The target is an ankyrin from Bacteroidota, and the binder is a 94-residue minibinder.

Target: MEESRLTRIELLAGDGHLEELMKLFESGYSQLELDVALENAIAYSQIKTAEYLLSLGANIANHNYQGAYYAVYHNEGLEGLKFAITNGVDINVNNGMLLNTSIVTGTNTKSVELVKWLLDNGANPRLLTKESLKLIDDFGTSELKSLIKNAT
Starting binder: MDFDAINEFLAALIRILREFKDFDERYDAIKELVDELNDDDEFRERYDDITVTRDDDDDDDTITVVMRSPRGPIVFRINKDGNMIKFPRRPRSR

Everything said here about structure and binding is computed, not measured.

Begin with three substitutions along the binder's first helix, E8K/L10M/R15Y: a charge reversal, a swap of one greasy side chain for another, and an arginine turned into a tyrosine. Does the set help? It is predicted to be beneficial, and this mutant becomes the running best. R15 forms salt bridges with the target's E131 and D138 but sits near its like-charged K134. Y15 instead lies against target L135, D138 and F139 and hydrogen-bonds to D138. M10 keeps L10's contacts with target Y73 and V104 and adds T105, while K8 only grazes E131. An aromatic ring probably suits the greasy L135 and F139, though the three substitutions are not separated.

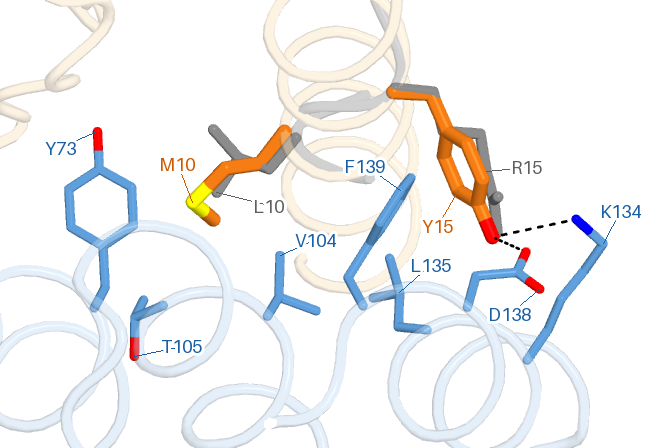
R15Y and L10M, with the old side chains in gray, the new ones in orange, and target residues including Y73, V104, L135, D138 and F139 in blue. Here and below, any dashes link polar atoms that lie close in one sampled model; the description keeps to bonds found in a majority of the models.

Now move to the binder's C-terminal tail, a loop. What does R92Y do, trading a positive charge for an aromatic ring? It is predicted to be neutral, so the running best stays as it is. R92 forms a salt bridge with target D15 and rests against target Y44; Y92 holds neither contact. Elsewhere, the binder's N7 gains contact with target V104, R90 meets target L11, and the backbone of R89 hydrogen-bonds to target Y44. These small gains may offset the lost charge pairing.

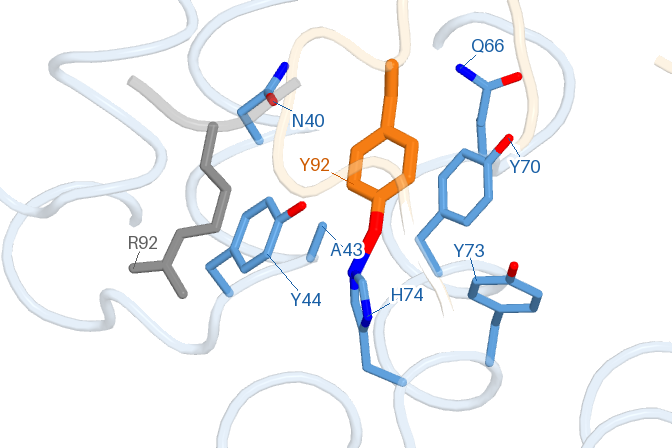
R92Y, with the old binder laid onto the new pose, near target residues N40, Y44, Y70 and H74.

F3 sits near the start of helix 1. What if F3Y adds a hydroxyl to its ring? This substitution, too, is predicted to be neutral, and the running best does not change. Both side chains lie against target N64, Q66, Y69 and M97, and Y3 adds a hydrogen bond to the backbone of target H63. The ring seems to do most of the work here, with the extra polar contact adding little.

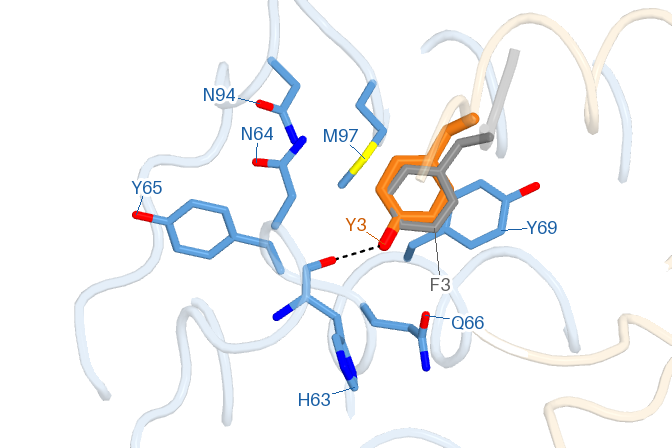
F3Y, shown with target residues H63, N64, Q66, Y69 and M97.

One turn further along the same helix, would I6D, a greasy side chain replaced by a charged one, be tolerated? The mutant is predicted to be deleterious, and it is set aside. I6 rests against target Y69, whereas D6 makes only faint contact with target Y69 and Y73. A small, negatively charged side chain is likely a poor partner for an aromatic surface that isoleucine can cover.

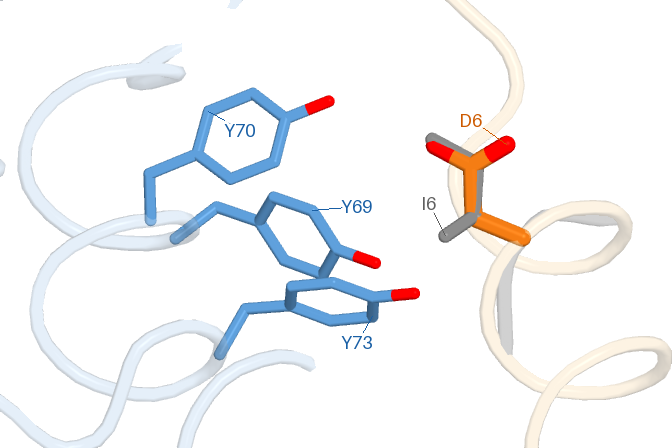
I6D, shown with target residues Y69, Y70 and Y73.

Strand 3 of the binder carries F76. Does it matter if F76L exchanges the ring for a smaller, branched side chain? Predicted to be neutral, the substitution leaves the running best in place. Both F76 and L76 lie against target Y73, so greasy character may count for more here than aromaticity. Small gains appear elsewhere: N7 reaches target V104, P88 reaches target Y73, and the backbone of R90 hydrogen-bonds to target Y44.

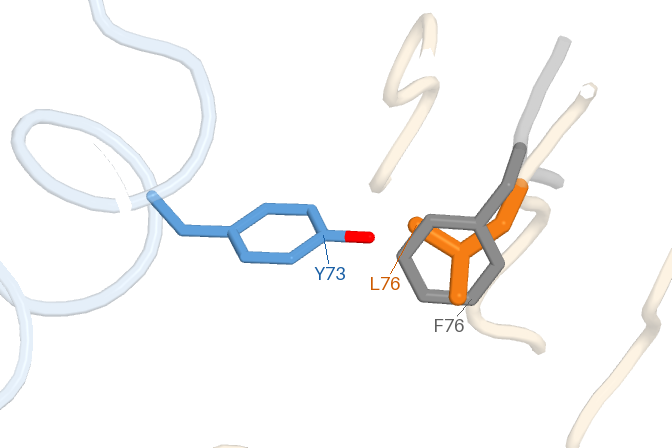
F76L, shown with target residue Y73.

Next comes a triple mutant, K8P/A11H/R71T, with two substitutions in helix 1 and one in the loop before strand 3. How does it fare? It is predicted to be strongly deleterious, and the running best stands. On paper H11 gains: A11 touches only target L135, while H11 also reaches V104 and E131 and both touches and hydrogen-bonds to S132. But T71 largely loses R71's contact with target H63, F3 loses target Q66, and the whole binder shifts in its pose. P8 grazes E131 just as K8 does. Having more contacts at position 11 does not rescue the mutant, and which substitution does the damage cannot be told.

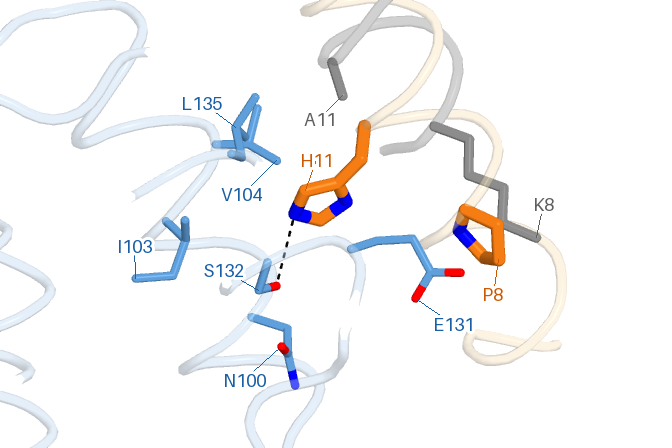
A11H and K8P, shown with target residues N100, V104, E131, S132 and L135.

Turn to strand 4, where K86 sits. What happens when K86L replaces the charged side chain with a greasy one? The substitution is predicted to be beneficial, and it is carried forward in the new running best. Both side chains lie against target Y73, but leucine does so without a charge, which probably suits an aromatic neighbor better. The change has costs: the backbone hydrogen bond from position 86 to target H74 is no longer seen, and F76 loses its contact with Y73. In the binder's loop, R71 gains a hydrogen bond to target H63.

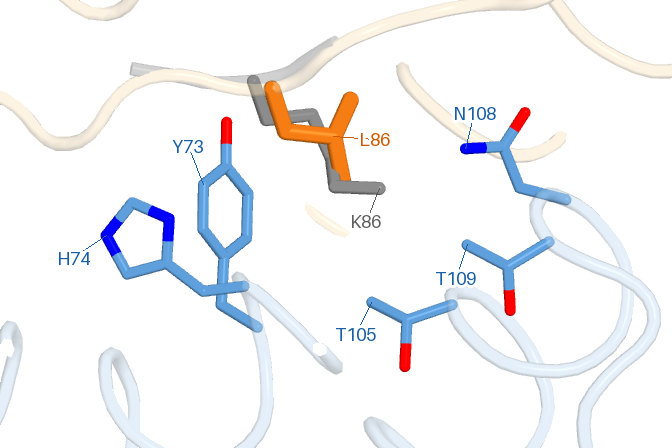
K86L, shown with target residues Y73, H74, T105 and N108.

N7, in helix 1, invites a gentle test. Does N7Q, which keeps the amide and adds one carbon unit, behave the same? No: it is predicted to be strongly deleterious, so N7 stays. N7 hydrogen-bonds to target Y69 and T101 and lies against T101. Q7 keeps the T101 hydrogen bond but loses the one to Y69, resting against target N100 instead. Nearby, F3 loses N64 and Q66, and M10 loses T105. The longer side chain probably doesn't fit a site that suits asparagine.

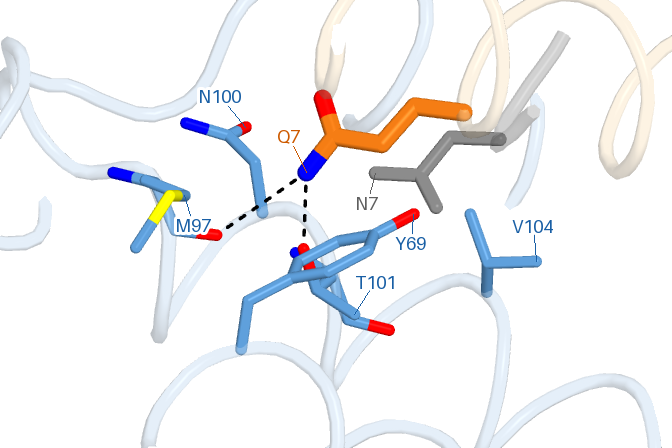
N7Q, shown with target residues Y69, N100, T101 and V104.

Three loop substitutions come together next: S69M and R71Y just before strand 3, and P91G in the tail. What is their joint effect? This mutant is predicted to be beneficial and becomes the running best. R71 touches and hydrogen-bonds to target H63; Y71 keeps the touch, loses that hydrogen bond, and gains one from its backbone to target Q66. M69, like S69, makes no lasting contact, and G91 only skims target L11 and Y44. In strand 3, I74 and F76 now rest against target Y73, and the backbone of V75 hydrogen-bonds to it. A tyrosine ring beside a histidine is a reasonable match, but credit can't be divided among the three.

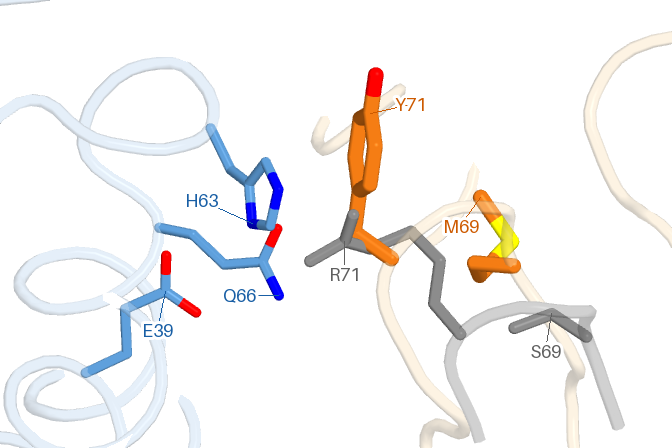
R71Y and S69M, shown with target residues E39, H63 and Q66.

Can helix 1 take more bulk? A11Y/R18L/M84N tries it, while also removing a charge from the helix and placing a polar side chain in strand 4. The combination is predicted to be deleterious and goes no further. Y11 adds contacts with target V104 and E131 and a hydrogen bond to S132, on top of A11's contact with L135. L18 still touches target F139 but loses R18's hydrogen bond to the backbone of T107. N84 still touches target N108, though its backbone hydrogen bond there passes to neighboring I85. M10 loses T105, and both F76 and L86 lose Y73. Those losses may outweigh the gains, but no single substitution can be blamed.

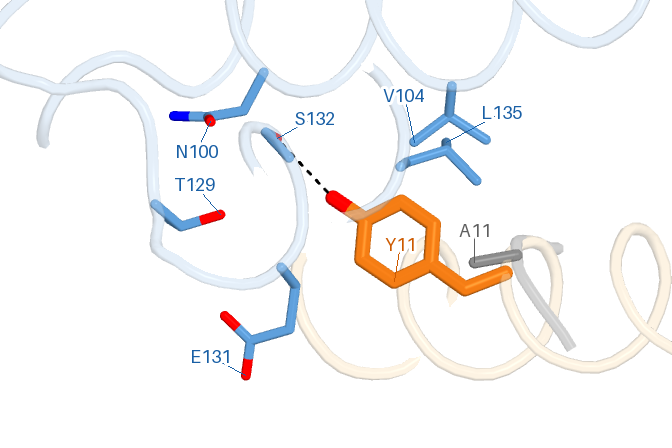
A11Y, shown with target residues V104, E131, S132 and L135.

Back in strand 3, what does I74P do? Proline is still nonpolar, yet the substitution is predicted to be deleterious, and I74 is kept. P74 still rests against target Y73, just as I74 does. New backbone hydrogen bonds even appear, from G72 to target Y70 and from P88 to target Y44. What disappears is R89's contact with target E10 and Y70. Proline's rigid ring is generally a poor fit in a strand, which may be the problem.

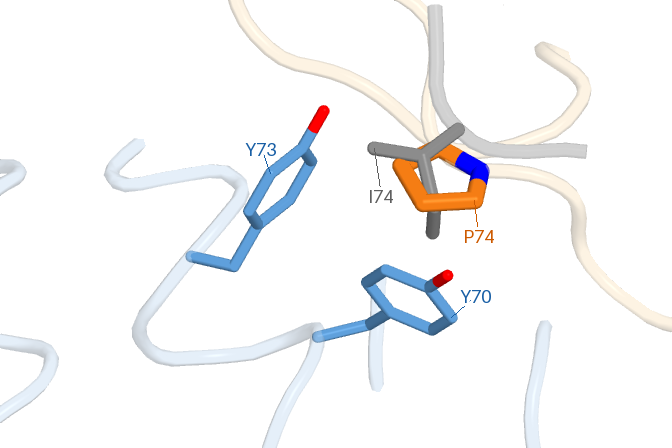
I74P, shown with target residues Y70 and Y73.

At the binder's N-terminus, D2 makes no lasting contact with the target. Is D2K, a reversal of charge, an easy gain? It is predicted to be deleterious, and the running best holds. K2 does form a hydrogen bond to target Q66, M1 reaches N94, and I6 reaches Y73. Against that, A11 loses target L135, and the backbone hydrogen bonds from Y71 to Q66 and from V75 to Y73 vanish. One new polar contact may not pay for those losses.

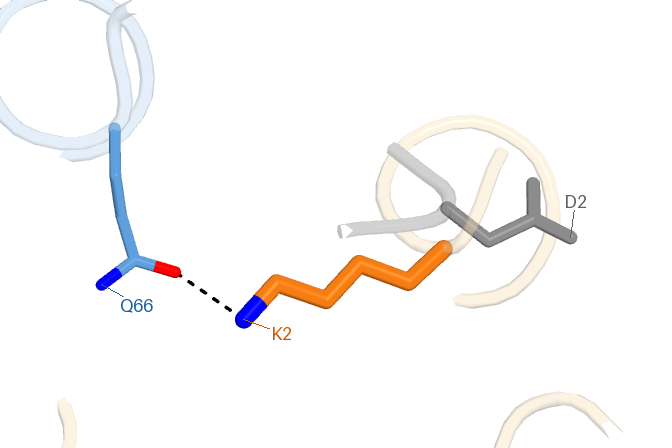
D2K, shown with target residue Q66.

Consider Y15M/M84S/F87W, which removes the ring in helix 1, shrinks one strand 4 side chain and enlarges another. Is it an improvement? The mutant is predicted to be deleterious, and it is dropped. Y15 lies against target L135, D138 and F139 and hydrogen-bonds to D138; M15 touches only K134 and F139. S84 merely grazes target N108, and I85's backbone takes over the hydrogen bond there. W87 makes firmer contact with target Y73 and H74 than F87 does, but L86 loses Y73, and the backbone bonds from Y71 and V75 go too. Methionine cannot replace tyrosine's hydrogen bond, a plausible part of the cost, though the substitutions are not isolated.

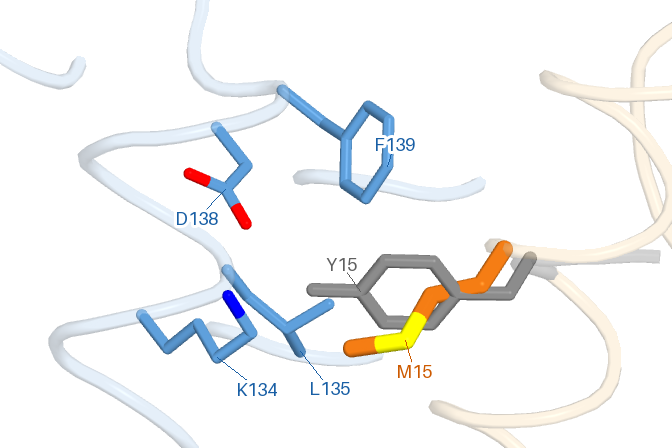
Y15M, shown with target residues K134, L135, D138 and F139.

What about position 87 alone? F87S swaps a large ring for a small polar side chain, and the result is predicted to be neutral; the running best is unchanged. F87 only skims target Y44 and Y73, and S87 does much the same, with a light touch on H74 as well. With so little contact to lose, the side chain here probably matters little.

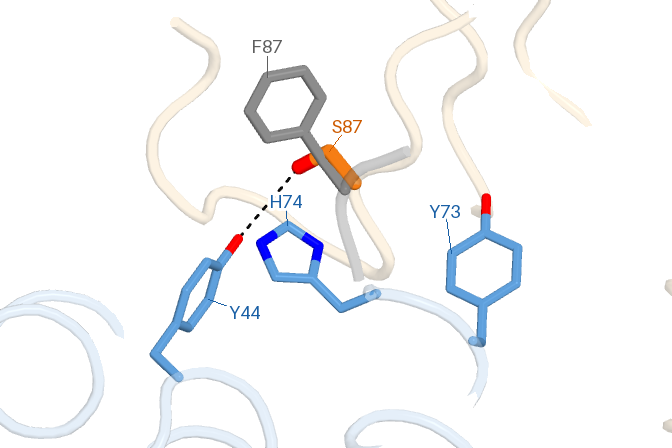
F87S, shown with target residues Y44, Y73 and H74.

Finally, A11V/I74R/R92T adds a little bulk in helix 1, puts a charge in strand 3 and removes one from the tail. Does it pay? It is predicted to be deleterious, and the running best stays. V11 keeps target L135 and adds V104. R74 hydrogen-bonds to target Q66 and Y70 and rests against Y70, but gives up I74's contact with Y73. T92 loses R92's salt bridge with D15. N7 loses its contact with T101, and the backbone bonds from Y71 and V75 are gone. New polar contacts again fail to compensate, and the cause stays shared.

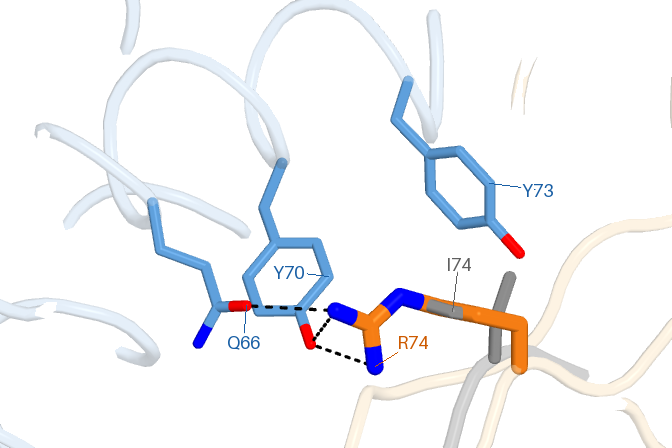
I74R, shown with target residues Q66, Y70 and Y73.

The overall best is therefore the S69M/R71Y/P91G mutant, which also carries E8K, L10M, R15Y and K86L. It is predicted to be far better than the starting design.

Final binder: MDFDAINKFMAALIYILREFKDFDERYDAIKELVDELNDDDEFRERYDDITVTRDDDDDDDTITVVMRMPYGPIVFRINKDGNMILFPRRGRSR

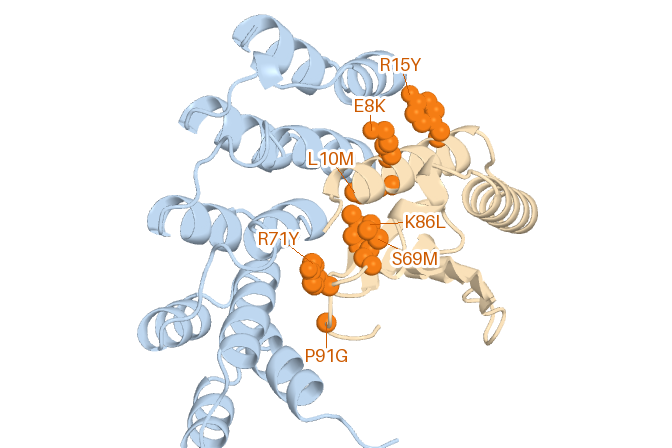
The whole final complex, with the target in pale blue, the binder in pale orange, and the side chains that differ from the start as orange spheres.

What does this target want from a binder? The predictions favor a greasy face on helix 1 and strands 3 and 4, set against the target's aromatic Y69 and Y73, with a few well-placed polar contacts. The clearest lessons come from single substitutions. Position 7 wants asparagine, and even glutamine is costly. Position 6 wants a greasy side chain, not an acid. Position 86 favors leucine over lysine. Position 74 favors isoleucine over proline, and arginine also appears in a losing combination. Position 2 is better left as aspartate than made lysine.

Other positions are forgiving: phenylalanine or tyrosine at 3, phenylalanine or leucine at 76, phenylalanine or serine at 87, and arginine or tyrosine at 92 are predicted to be about equal.

Some advice stays tentative because substitutions came together. Tyrosine at 15, near L135, D138 and F139, and tyrosine at 71, near H63, both belong to winning sets. Larger side chains at 11 appear only in losing sets, as do the replacements of R18 and M84, so keeping alanine, arginine and methionine there is the cautious choice. Above all, avoid judging a substitution by its new contacts alone: several mutants gain hydrogen bonds and are still predicted to bind less well. Whether any of these designs binds in reality remains unknown.